# Designing a minibinder against a Sporolactobacillus RelE/ParE toxin

The target is a type II toxin-antitoxin system RelE/ParE family toxin from Sporolactobacillus.

Target sequence: MIISISPMAQVDLKEIKKYIESELENSEAAINTITKITKSIHRLSEFPDSGALLSSKASIQIDCRFLIVGSYFVFYRHERDHIYVLRVLYGRRDYMKILFGDSHNNS

Starting binder, the first baseline: SLKDEITAIAEKAAKKKDAALFKKEADKLAKKFNLRLVFARFEKDDEDEDDKLFIAIFEDKNGEEIMFFNYFIKGGKTVIVIGDNQ

This is the structural model for those sequences.
Amino acid sequence: MIISISPMAQVDLKEIKKYIESELENSEAAINTITKITKSIHRLSEFPDSGALLSSKASIQIDCRFLIVGSYFVFYRHERDHIYVLRVLYGRRDYMKILFGDSHNNS
Amino acid sequence: SLKDEITAIAEKAAKKKDAALFKKEADKLAKKFNLRLVFARFEKDDEDEDDKLFIAIFEDKNGEEIMFFNYFIKGGKTVIVIGDNQ
């Protein structure tokens, strides 16, 4: 199983780490949060379909899945022997707009 | 590359079950690449062997994070890297 972290997810993770370091003034707390996320991504190597399917009327991302890790959502796809981590986003923000733009009705 | 060399160091340290070896060799590698090793730890997490990993964080001389390296010991082949994709 090959795990790839997209350029956008790379930026997401770096921004999360910087935010937590700034808010808590504690680099170790930020490291621990990122590590919880990377551990959950690692488990996809054995359980690639363990994430919940993202319900959508959009045809282009029907195979998108997510994990919940604390307050963060990890969005990914599983194709054959490959895991593609797409985004790592805080909470239940309007992730449909973030992932797919305004062309999708999240009803 | 930094990724390939730190991966080899982690694999060696995992086989020997030697966290001190990992830190020592990662520090030497940081100097070779003109970087700072700002964090190195064996994360012996808790309840699941899948969660055991070596962590290393490298910064450049300006304090910018170049790589956040994770080597997961179970399976021994799972590497998750944030930063340097080369």

Every structure and change in binding described here is a computed prediction, not a measurement.

## The third strand and nearby loops

What does Y71W + I73G do in the binder's third strand?

The modelled interface improves, and this design becomes the baseline. Neither old side chain had a steady contact. W71 hydrogen-bonds to target T38 and lies against T38, K39 and H42, while G73 only grazes H42. The pose also shifts, bringing binder M67 onto target K17 and binder F69 onto target I34 and T35. The broad tryptophan ring plausibly helps, but the two replacements cannot be credited separately.

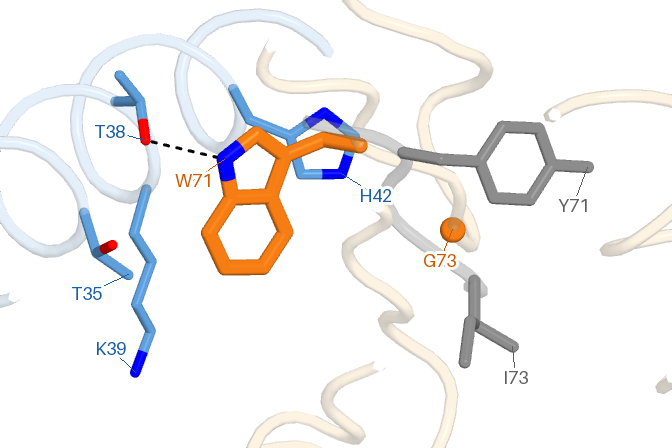
Y71W + I73G beside target T35, T38, K39 and H42, with old side chains gray, new ones orange and target residues blue. Only one of the repeated predictions is pictured each time, with dashes for its possible hydrogen bonds; the text follows the consensus of the predictions, so the two can differ.

How does the loop replacement G75S fare?

It scores level with the baseline and is not kept. The glycine's backbone hydrogen bond to target S45 gives way to serine resting against S45 and E46, apparently an even trade.

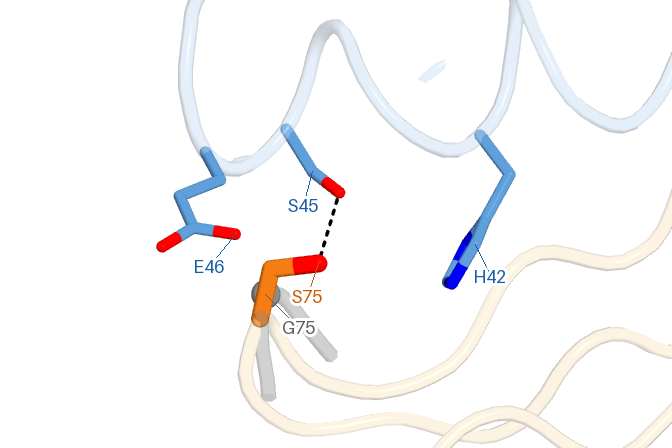
G75S near target H42, S45 and E46.

What happens with D45G + E64L, in a loop and the third strand?

Predicted binding is about the same, so the baseline stays. Binder D45 loses its salt bridge to target K39, and binder E64 loses its bridge to target K14. Neither new residue finds a steady partner. These charge pairs seem dispensable, as is common where water competes for them.

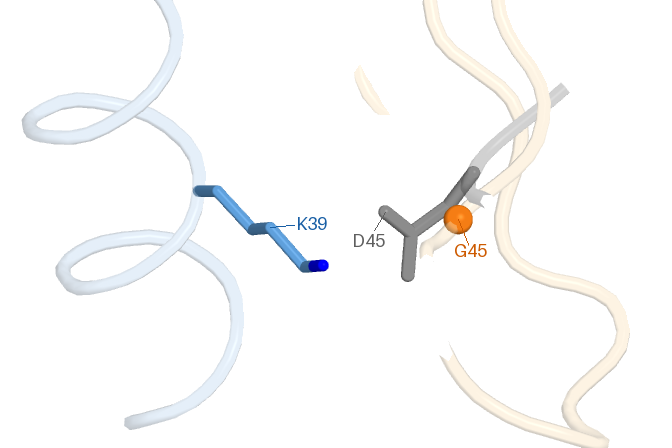
D45G beside target K39.

What about E47D + F72Y, also in a loop and the third strand?

The modelled interface holds steady, and neither replacement is kept. Binder D47 forms a salt bridge to target K39 that the glutamate lacked, while Y72 only brushes target H42, as the phenylalanine did. An extra charge pair at K39 appears to add little.

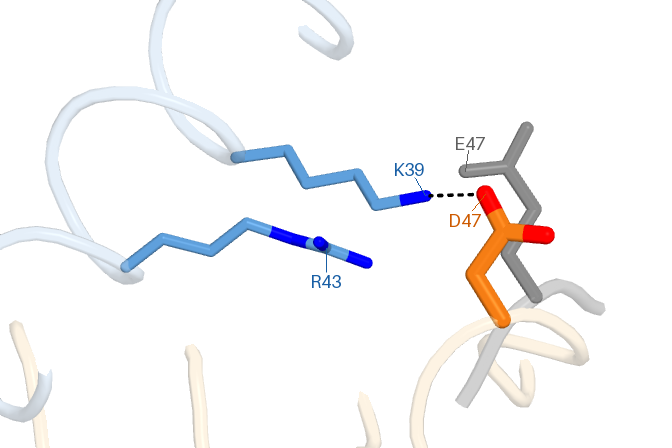
E47D near target K39 and R43.

## The middle of the third strand

How does F69R + F72Y compare?

This design scores far below the baseline and is discarded. Binder F69 had covered target I34, T35 and T38, and now no reliable binding pose emerges. Since F72Y was tolerated alongside E47D, the likelier cause is arginine, whose charge suits a largely nonpolar patch poorly.

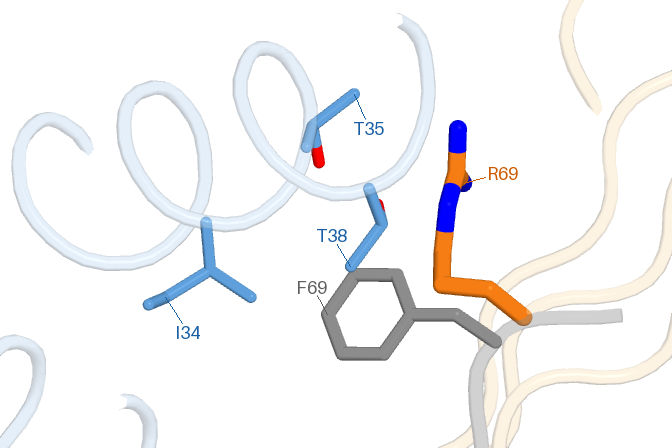
F69R with target I34, T35 and T38.

What comes of N70M, next along the strand?

It is expected to be a stronger binder and becomes the baseline. Neither asparagine nor methionine touches the target steadily in this pose, although binder R41 gains a hydrogen bond to target N32 elsewhere. The contacts at position 70 do not explain the gain; methionine may favor the strand's shape or the binder's own packing.

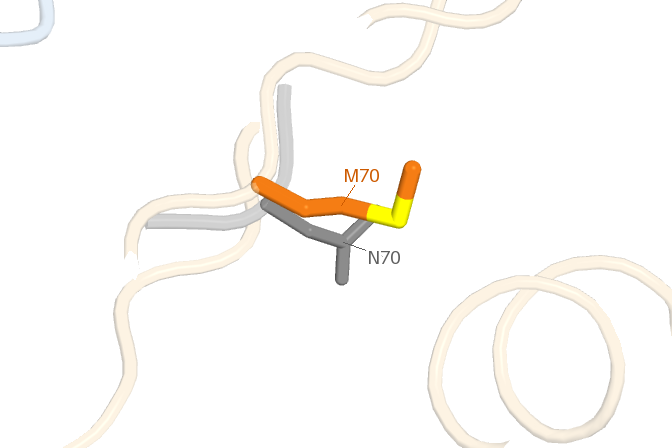
N70M, with no target residue close enough to be drawn.

## The loops facing target H42 and E46

What does D51A + G75S do in these loops?

Predicted binding hardly moves, and the baseline stands. Binder A51 gives up the aspartate's faint contact with target H42, and S75 only skims target E46. Elsewhere, binder E65 and G83 gain backbone hydrogen bonds to target K14 and Q10, while binder W71 loses its bond to target T38. These shifts may offset one another.

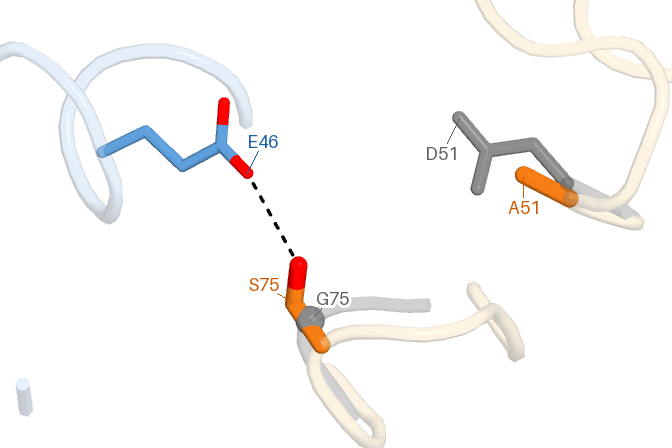
D51A + G75S near target E46, with the old binder laid onto the new pose.

How does D51E fare?

It scores alongside the baseline and is not adopted. The longer side chain turns a light touch on target H42 into a hydrogen bond, but also brings its negative charge near target E46. Attraction and repulsion may cancel.

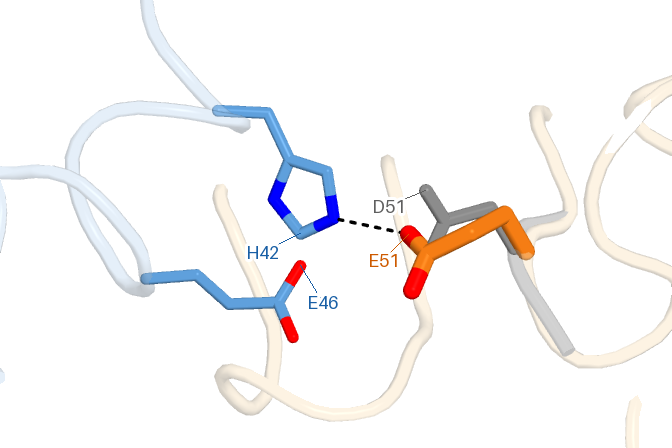
D51E beside target H42 and E46.

What happens with the aromatic replacement G75Y?

The modelled interface is much as before, so glycine stays. It had only grazed target S45 and E46, whereas tyrosine leans on E46 and hydrogen-bonds to it. Binder K74 loses its own contact with E46, so one contact may simply substitute for another.

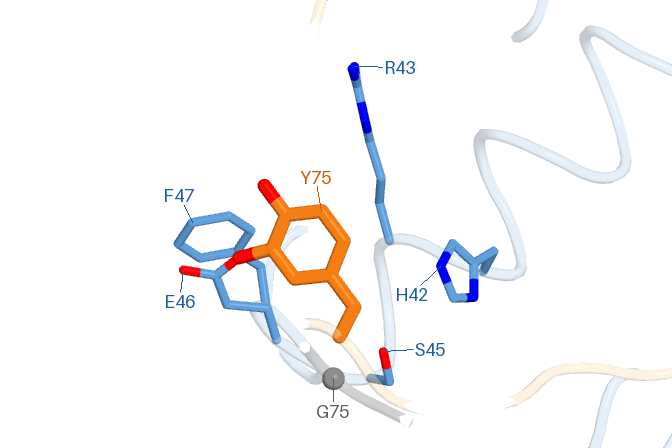
G75Y near target H42, R43, S45, E46 and F47.

And with the acidic replacement G75D?

This design is expected to bind about as well as the baseline, which is retained. Aspartate sits against target E46 despite their like charges, and binder K74 again loses that contact. Elsewhere, binder E47 gains a salt bridge to target K39. With serine, tyrosine and aspartate all tolerated, position 75 seems to matter little.

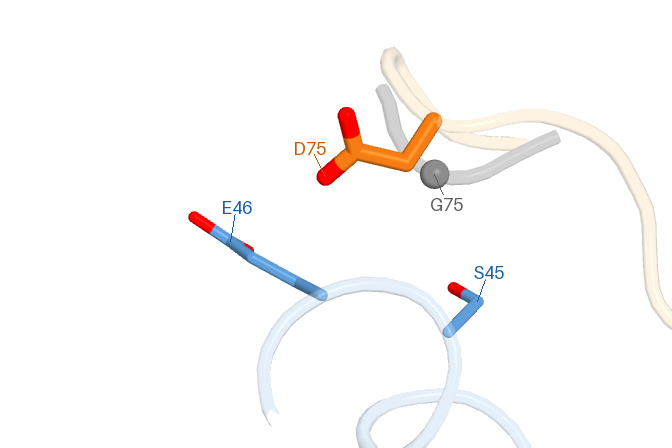
G75D beside target S45 and E46.

## The sheet against the target's helices

What does L53I do in the binder's second strand?

It scores about even with the baseline and is set aside. Leucine rested on target T35, while isoleucine, which branches nearer the backbone, only brushes T35 and T38. Close packing from this position appears optional.

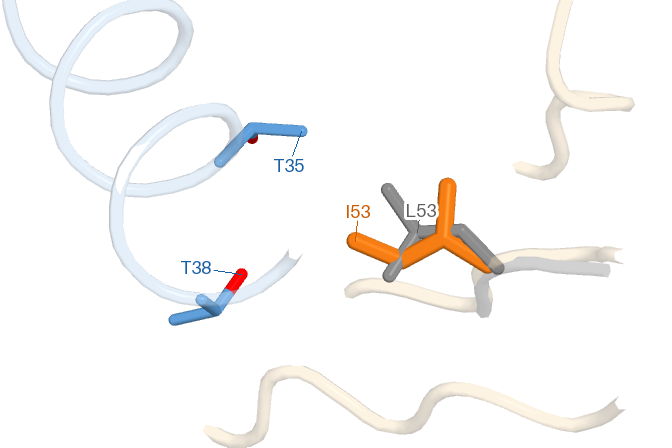
L53I near target T35 and T38.

How does W71F + I82F, in the third and fourth strands, compare?

The modelled interface deteriorates sharply, and the pair is rejected. Binder F71 still covers target T38, K39 and H42 but cannot make tryptophan's hydrogen bond to T38. Binder F82 keeps isoleucine's contacts with target L13 and K14 and also reaches I34 and T38. The larger ring may crowd that space, or the lost bond may matter; the effects are not separated.

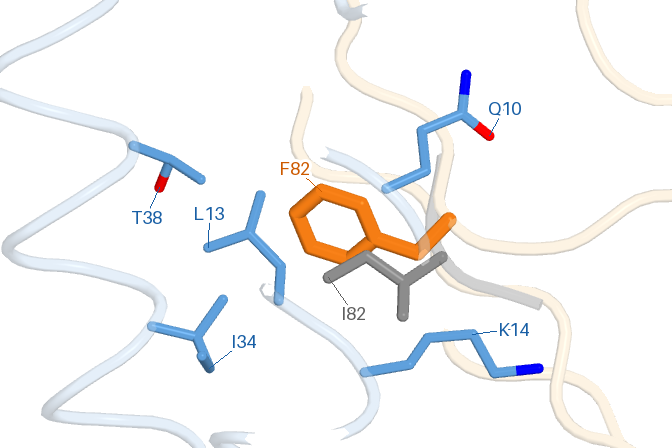
I82F among target Q10, L13, K14, I34 and T38.

What comes of I80Y + I82D in the fourth strand?

This design is expected to be a much weaker binder and is dropped. Binder I80 had nestled against target I5, T38 and I41. Tyrosine keeps I5 but turns toward Q10 and L13, hydrogen-bonding to the Q10 backbone. Binder D82 forms a salt bridge with target K14 but abandons L13, and binder F69 loses target T38. The new polar contacts probably cannot repay the lost nonpolar fit, though either replacement could be responsible.

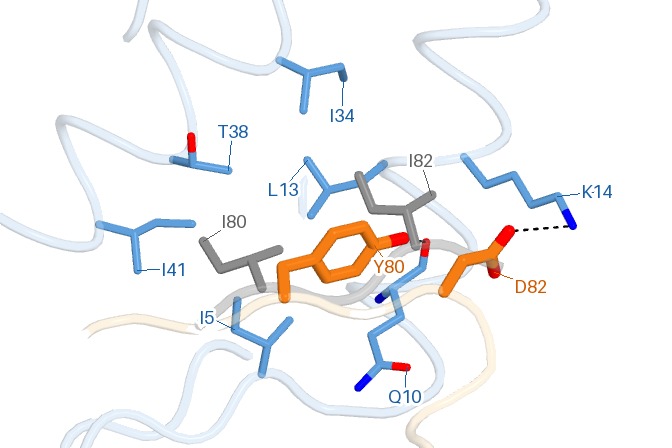
I80Y + I82D among target I5, Q10, L13, K14, I34, T38 and I41.

What happens with W71Y, which restores the starting residue?

Predicted binding is essentially unchanged, and tryptophan stays. In this pose tyrosine keeps the hydrogen bond to target T38 and the packing against T38, K39 and H42, and adds bonds to the backbone of T35 and K39. Either ring seems adequate, so the earlier gain from Y71W + I73G may owe much to the shifted pose.

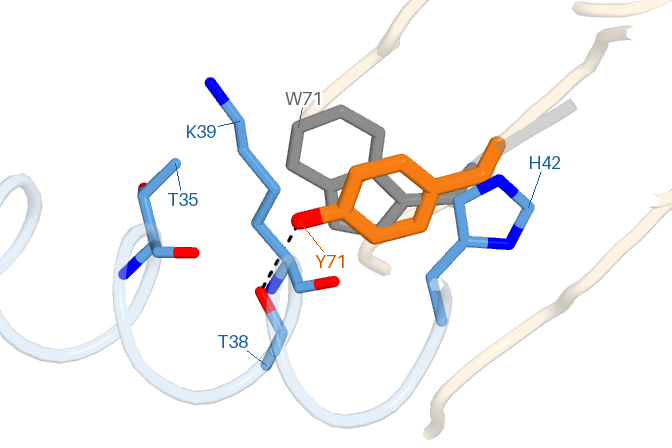
W71Y against target T35, T38, K39 and H42.

How does L53V + G76K, in the second and fourth strands, fare?

It scores above the baseline and takes its place. Where glycine only grazed target H42, binder K76 forms a salt bridge with target E46. The smaller V53 eases off target T35, and binder I55 and W71 now pack against that residue. Both the charge pairing and the repacking could contribute, since neither replacement is tested alone.

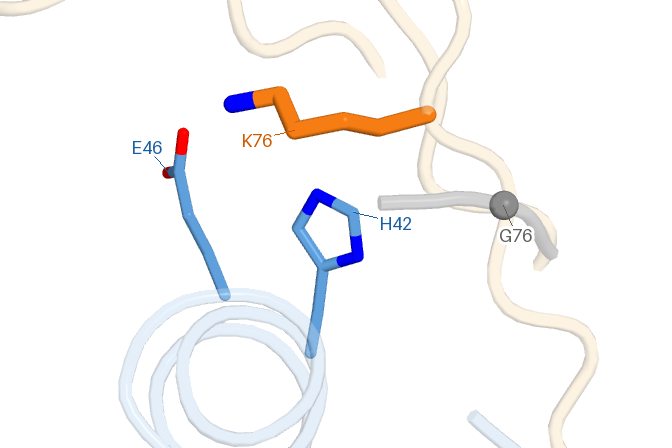
G76K near target H42 and E46.

What does F69Y do in the third strand?

The modelled interface deteriorates, so phenylalanine stays. Tyrosine covers the same target residues, I34, T35 and T38, but its hydroxyl gains no hydrogen bond with them. Binder I55 also loses target T35, and binder I82 loses target Q10. As with arginine, a polar group seems ill suited to this patch.

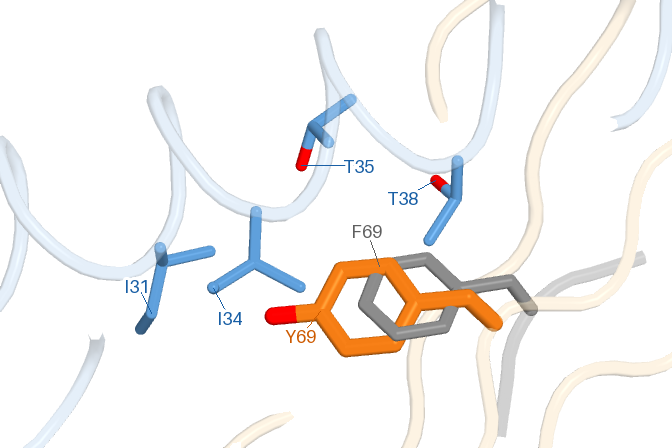
F69Y beside target I31, I34, T35 and T38.

## The whole interface

The best design carries L53V + N70M + Y71W + I73G + G76K. It scores far above the starting binder, and its interface is predicted with confidence.

Final sequence: SLKDEITAIAEKAAKKKDAALFKKEADKLAKKFNLRLVFARFEKDDEDEDDKVFIAIFEDKNGEEIMFFMWFGKGKKTVIVIGDNQ

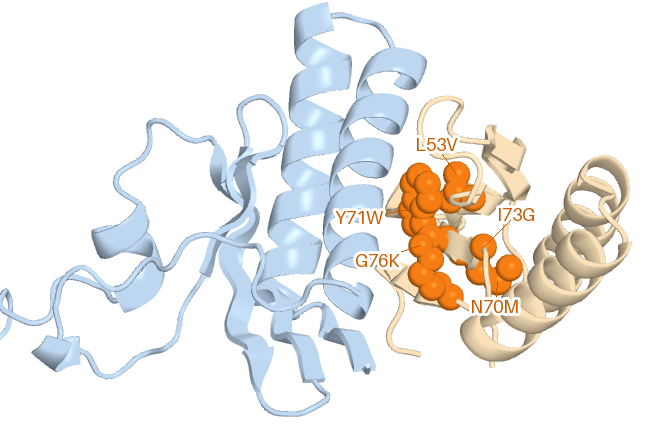
The final complex, with the target pale blue, the binder pale orange and side chains that differ from the start as orange spheres.

What does this target want from a binder?

The predictions favor a largely nonpolar sheet laid across its helices. Binder position 69 needs a ring without polar groups, phenylalanine, over target I34, T35 and T38. Position 71 suits an aromatic that can hydrogen-bond, tryptophan or tyrosine, against target T38, K39 and H42. Isoleucine fits binder position 80, against target I5, T38 and I41, and position 82, against target Q10, L13 and K14.

Around this core, methionine is favored at binder position 70. Glycine at 73, valine at 53 and a lysine at 76 facing target E46 each belong to a favorable pair of replacements. Binder loop positions 51 and 75 are permissive, and salt bridges to target K14 and K39 seem to count for little.

The predictions argue against charge or a hydroxyl at binder position 69, and against trading the isoleucines at 80 and 82 for bulky or charged residues, although those were tested only in combinations. Extra contacts alone do not reliably improve predicted binding.